Side-chain edits in a minibinder against a clostridial HEAT repeat protein

The target was a HEAT repeat protein from Clostridia.

Target sequence: MNNQFEEKNALMENLIACTNSDNYKIRAAAYTALGNFVDIDEVLYKMKDGLVDSNPEVREASVKSLRKIYNERKEKEFFQIWLREIEDLRKIS

Starting binder sequence: SETERERRARVERAKARILKELSKLMDDPRTTPADVIRFLEERVLEFVRKSPRLRRLAREKFGVARANLGKKSDTEIYPQAITIALVVMARA

This is the structural model for those sequences.
């Protein structure tokens, strides 16, 4: 069995759970660590939540991780989708 | 012997307990990154107490995180320390 795939998936799931912590330092740390999961779409979906977190340090961590993922994926279309969603969320408030 | 389902449940309970305790530790404004590394290392070493290999791995990885104290900010130390804990526990 390929333990590296299972370990990566387990770590990802654990970090996603940490993004729901009541402690903003733990949420920010989780979003920062998730920036290393460049090829997993579930991570990109979760980053959307981090961009609108109530805490500005969490939002900054989420932005930095998205920039890291974008740079490594080199996917112009995906980055435009995220930018559009951010703009839509800001307009609602 | 322990089934894979039982092992996963045991690991999940330990992670939840450790993260809850970590949250309480980090709520204290006097808590330092060194305190967080020490806390996580102690809990992980106890969790993997029956595996000399995993204990050695944990000591090595948390040692790397400790070496970054004073060289890197909290925004880099906390993700590293939490990731180490999660990785080592997932191998248990």
């Amino acid at each position: 069995m390929n333990n590296q795939f299972e370990e990566k998936n387990a770590l990802m799931e654990n970090l996603i759970a940490c993004t729901n912590s009541d402690n903003y330092k733990i949420r920010a740390a989780a979003y920062t660590a998730l920036g290393n999961f460049v090829d997993i779409d579930e991570v990109l979906y979760k980053m959307k939540d981090g961009l609108v977190d109530s805490n500005p340090e969490v939002r900054e961590a989420s932005v930095k991780s998205l920039r890291k993922i974008y740079n490594e994926r080199k996917e112009k279309e995906f980055f435009q989708i995220w930018l559009r969603e951010i703009e839509d969320l800001r307009k609602i408030s | 012997s322990e089934t894979e389902r039982e092992r996963r449940a045991r690991v999940e309970r330990a992670k939840a307990r450790i993260l809850k305790e970590l949250s309480k530790l980090m709520d204290d404004p006097r808590t330092t990154p060194a305190d967080v590394i020490r806390f996580l290392e102690e809990r992980v070493l106890e969790f993997v107490r029956k595996s000399p290999r995993l204990r050695r791995l944990a000591r090595e990885k948390f040692g790397v995180a400790r070496a970054n104290l004073g060289k890197k900010s909290d925004t880099e130390i906390y993700p590293q320390a939490i990731t180490i804990a999660l990785v080592v526990m997932a191998r248990a």

Nothing was measured in the laboratory: all structures and effects on binding were predicted by a model.

The first design carried T83Y, in helix 4 of the binder, and its predicted binding was far weaker than that of the start. T83 had rested against target L11, whereas with tyrosine the binder could not be placed reliably on the target. The aromatic ring was probably too large for a site that accommodated threonine. The start remained the running best.

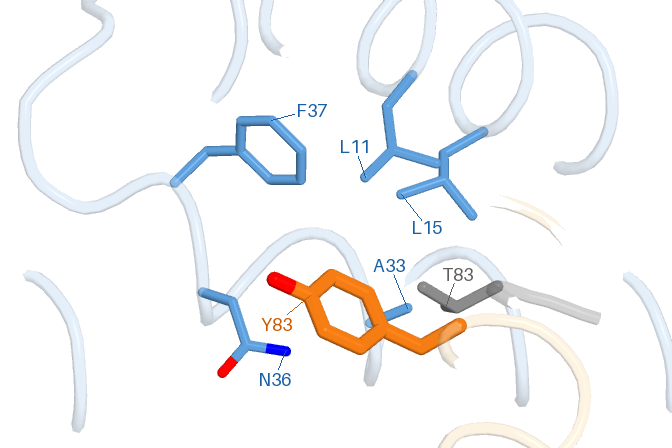
T83Y beside target L11, L15, A33 and F37, with the old side chain gray, the new one orange and target residues blue. In every panel, a dashed line is a polar contact in that particular model; the discussion ignores those that don't recur across predictions.

T75Y, earlier in helix 4, also brought a large predicted loss. T75 had only grazed target T32, yet tyrosine left the complex without a well-defined arrangement. A position that makes little contact may still have little room to spare.

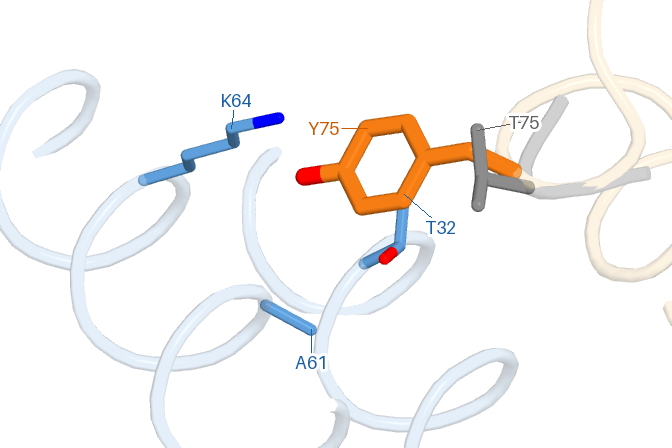
T75Y with target T32, A61 and K64.

With V64E, in helix 3, predicted binding was far stronger, and this design became the running best. Neither valine nor glutamate made a steady contact with the target, so the contacts did not explain the gain. An indirect effect on the binder's own fold was one possibility.

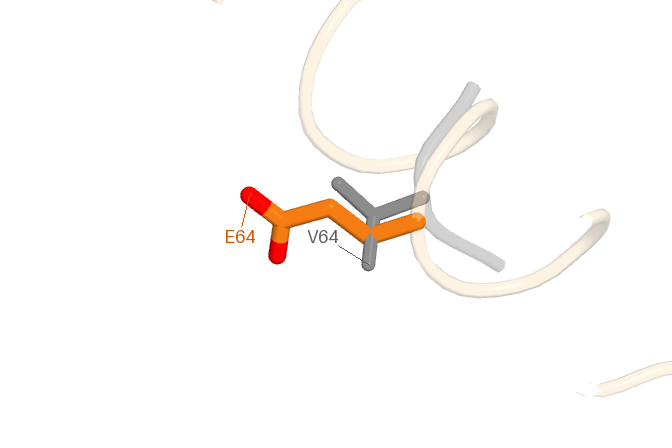
V64E, with no target residue near enough to be drawn.

M26Q, made in helix 1 with E64 now in place, was expected to hurt binding badly. M26 had lain against target K25 and shared a backbone hydrogen bond with it, but glutamine gave no dependable binding mode. The two side chains are similar in length, which suggested that the trouble lay in exchanging a nonpolar end for a polar amide.

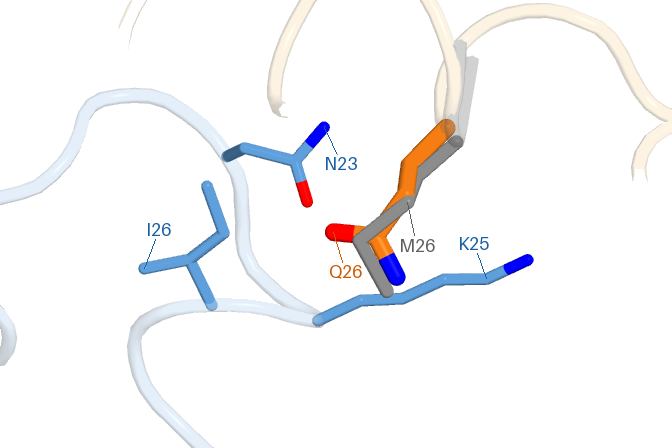
M26Q near target N23, K25 and I26.

The next design introduced S23D, one turn earlier in helix 1, at a large predicted cost. Binder S23 had nestled against target N23, making both a backbone and a side-chain hydrogen bond. With aspartate, the binder's placement became uncertain. Aspartate is larger than serine, carries a charge and normally cannot donate a hydrogen bond from its side chain, any of which could have disturbed this close pairing.

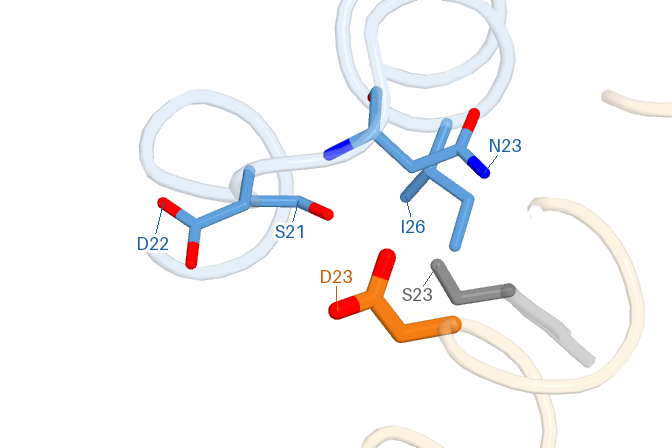
Binder edit S23D with target S21, D22, N23 and I26.

R91E, near the end of helix 4, made predicted binding much weaker. R91 had leaned on target E7 and formed a salt bridge with it, and the edited design yielded no trustworthy complex. Reversing the charge probably turned that attraction into repulsion between two carboxylates.

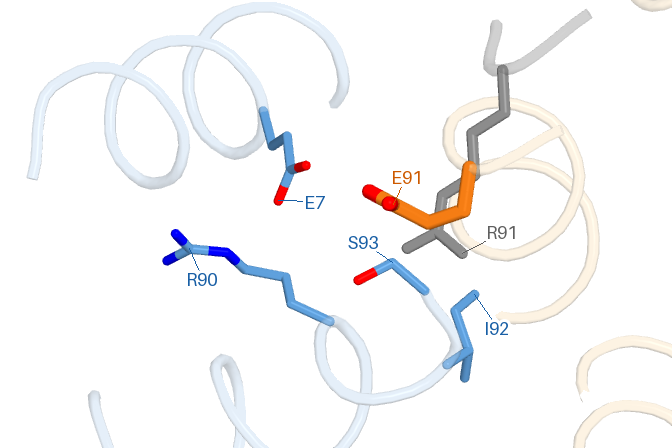
Binder edit R91E with target E7, R90, I92 and S93.

V87M, in helix 4, gave a predicted gain and joined V64E in the running best. Methionine touched target L11 just as valine had, while binder L86 lost its own contact with L11. The longer, more flexible side chain may have fitted the leucine better, although no new contact accounted for the gain.

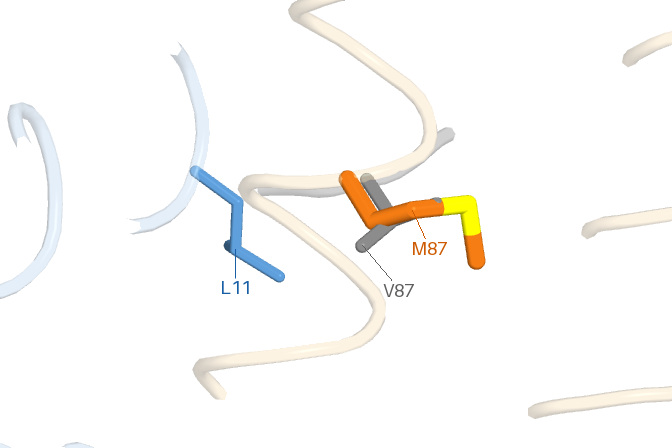
V87M beside target L11.

For the design with M26A, predicted binding fell sharply. In the running best, M26 lay across target K25 and I26; with alanine, the model found no convincing position for the binder. A methyl group presumably could not reach the nonpolar surface offered by the isoleucine and the hydrocarbon stem of the lysine.

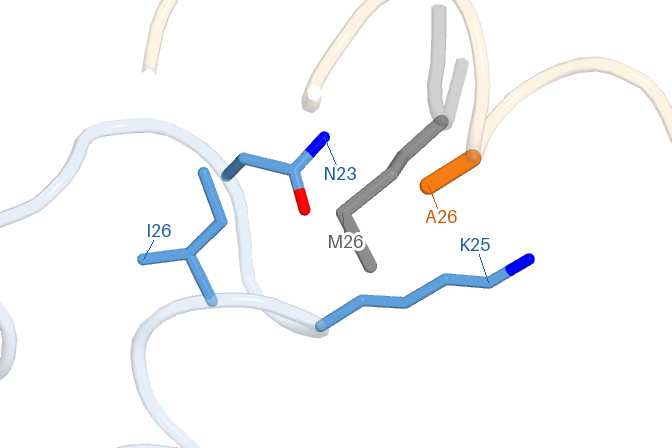
M26A with target N23, K25 and I26.

M87S was expected to hurt binding, and methionine was retained. Serine still touched target L11, so the partner was unchanged. A small polar group is probably a poorer match for leucine than a long nonpolar one, a reading that also fitted methionine's advantage over valine.

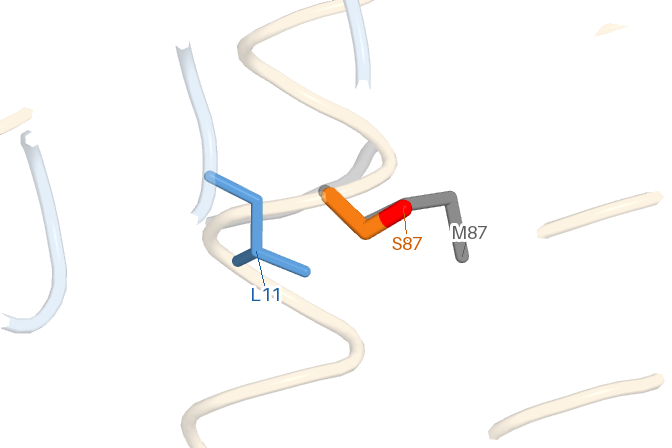
M87S next to target L11.

A design carrying P79L, in helix 4, showed a large predicted loss. P79 had sat against target A29, T32 and A33, and leucine left the binder with no settled position. Those short target side chains allow a helix to approach closely, and the branched leucine probably held it away.

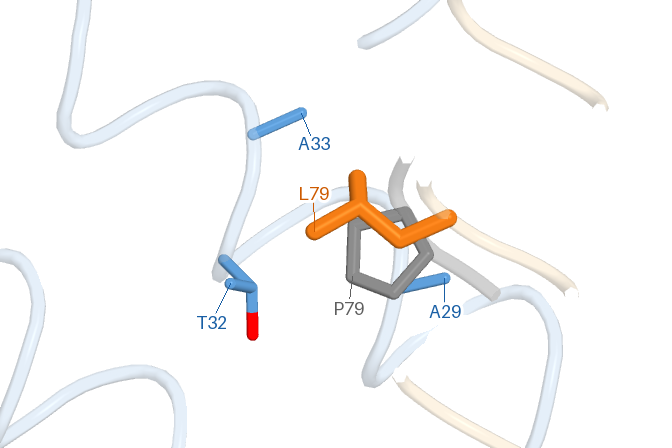
P79L facing target A29, T32 and A33.

M26Q was then made in the running best that included M87, and predicted binding was again far weaker. Methionine's contacts with target K25 and I26 gave way to a poorly defined complex. The edit in helix 4 had evidently not made glutamine tolerable in helix 1.

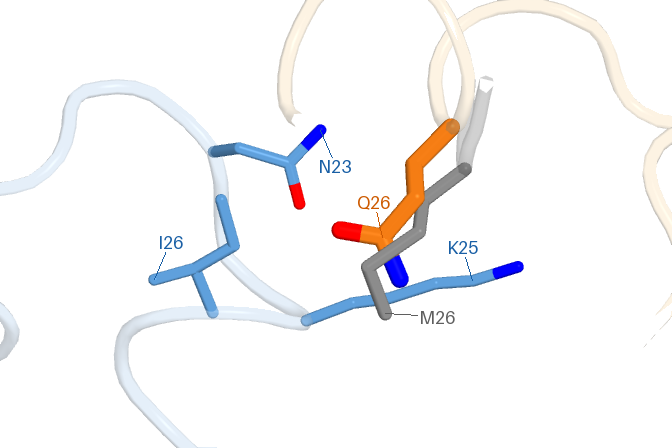
M26Q alongside target N23, K25 and I26.

P79A was expected to help binding, and it entered the running best with V64E and V87M. Alanine kept proline's contacts with target A29, T32 and A33, and binder T75 now settled against target A28. Unlike leucine, alanine is small, and unlike proline, it has a backbone NH available for helical hydrogen bonding. It may therefore have let this part of helix 4 seat more comfortably.

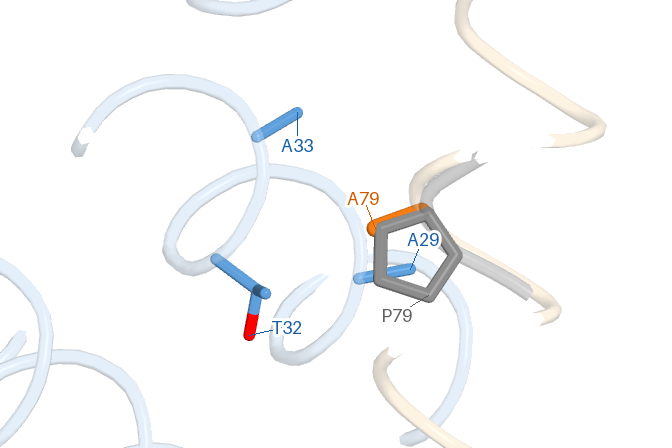
P79A with target A29, T32 and A33.

L86F, in helix 4, left predicted binding about the same. Phenylalanine preserved leucine's contacts with target L11, N14 and L15 and also reached C18. Binder M87 regained a contact with target L11 that had lapsed in the running best. The site apparently had room for a ring, but the added contact brought no clear benefit, and L86 stayed.

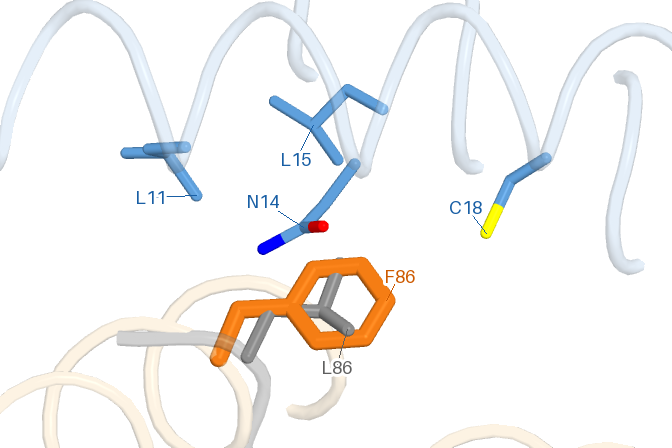
L86F among target L11, N14, L15 and C18.

Predicted binding was much weaker with S23L. Serine's hydrogen bonds to target N23 disappeared, and leucine merely brushed target S21, D22, N23 and I26. The backbone hydrogen bond between binder M26 and target K25 was lost too. Taken with S23D, this suggested that the target loop suited a small hydroxyl-bearing residue, and that a larger one could displace the neighboring turn of the binder helix.

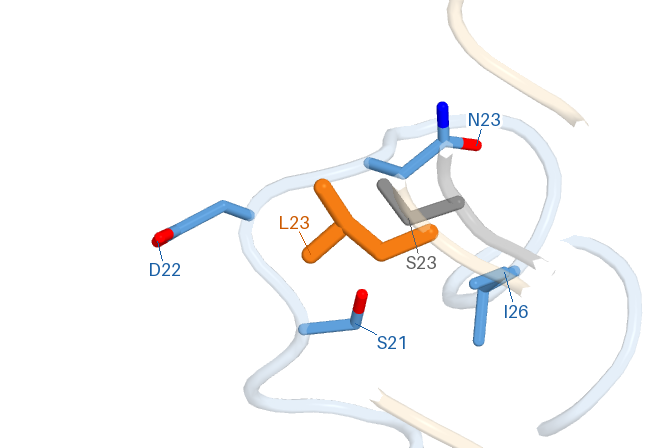
Binder edit S23L near target S21, D22, N23 and I26.

The edit I82L, in helix 4, made no appreciable difference to predicted binding. Isoleucine had only a glancing contact with target A29, while leucine lay against target L15 and C18. As at position 86, more nonpolar contact did not by itself improve the design, and I82 was kept.

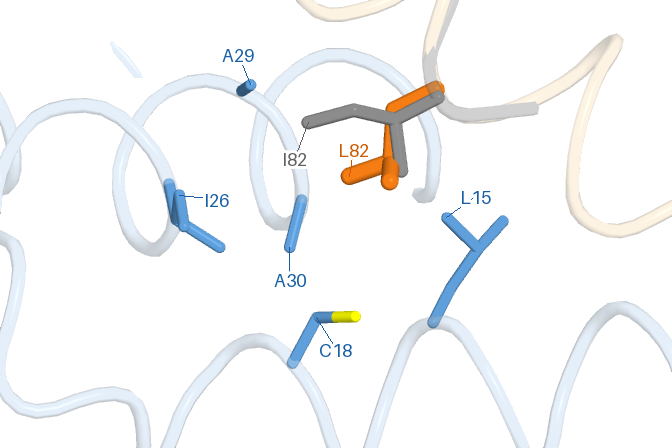
I82L with target L15, C18, I26, A29 and A30.

With R91N, predicted binding was essentially unchanged, and the running best kept its arginine. Asparagine gave up the salt bridge and scarcely reached target E7. The bridge thus seemed dispensable in this design, and the earlier loss with R91E was more plausibly due to the added negative charge than to the missing arginine.

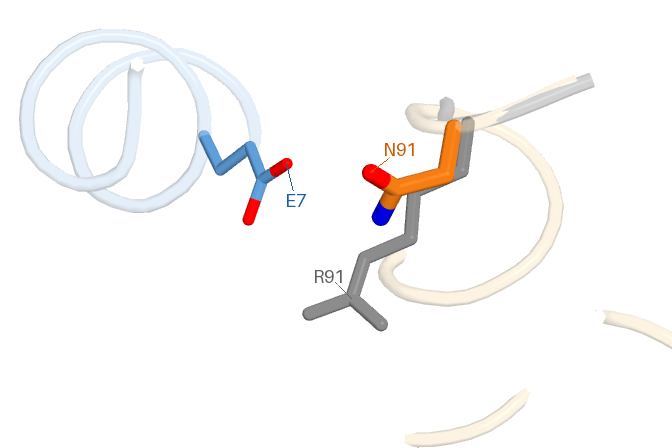
R91N beside target E7.

M26E produced a large predicted loss. Glutamate retained the backbone hydrogen bond and the contact with target K25, but lost methionine's contact with target I26. Although it lay beside a lysine, no salt bridge appeared. Together with the glutamine and alanine designs, this pointed to a need for both length and nonpolar character at binder position 26.

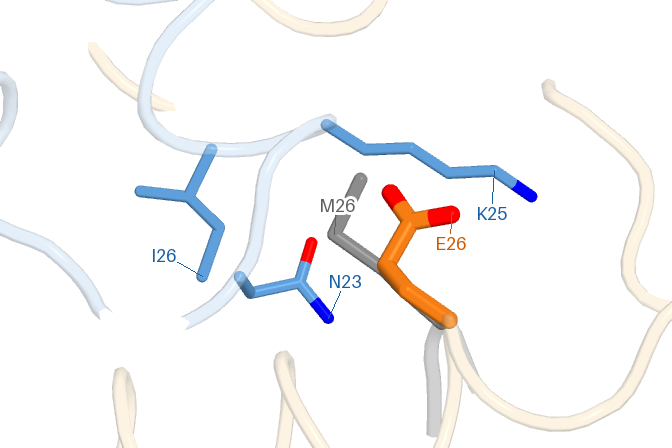
M26E with target N23, K25 and I26.

The best design overall combined V64E, P79A and V87M. Its predicted binding was far stronger than that of the start, and its modelled interface was well defined.

Final binder sequence: SETERERRARVERAKARILKELSKLMDDPRTTPADVIRFLEERVLEFVRKSPRLRRLAREKFGEARANLGKKSDTEIYAQAITIALMVMARA

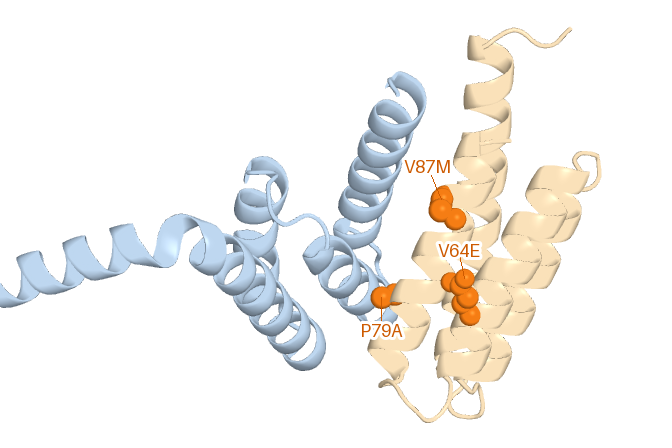
The final complex, with the target pale blue, the binder pale orange and the side chains changed by V64E, P79A and V87M as orange spheres.

Against this target, the predictions favored an interface carried by binder helices 1 and 4. In helix 1, they favored a small hydrogen-bonding serine at position 23, facing target N23, and a long nonpolar methionine at position 26, covering target K25 and I26. Binder K15 and D27 added hydrogen bonds to target N14 and N23, respectively, while binder L19 and L22 met target C18 and I26, though none of these binder positions was varied.

In helix 4, the predictions favored alanine at 79 against target A29, T32 and A33, and compact threonines at 75 and 83 against target A28 and L11. Leucine or phenylalanine served at 86, and isoleucine or leucine at 82. Methionine was preferred at 87, near target L11, and either arginine or asparagine was acceptable at 91, near target E7. Away from the interface, glutamate was strongly preferred to valine at 64. The choices predicted to hurt, and so to be avoided, were bulky residues at 75, 79 and 83, aspartate or leucine at 23, short or polar residues at 26 and 87, and a negative charge at 91.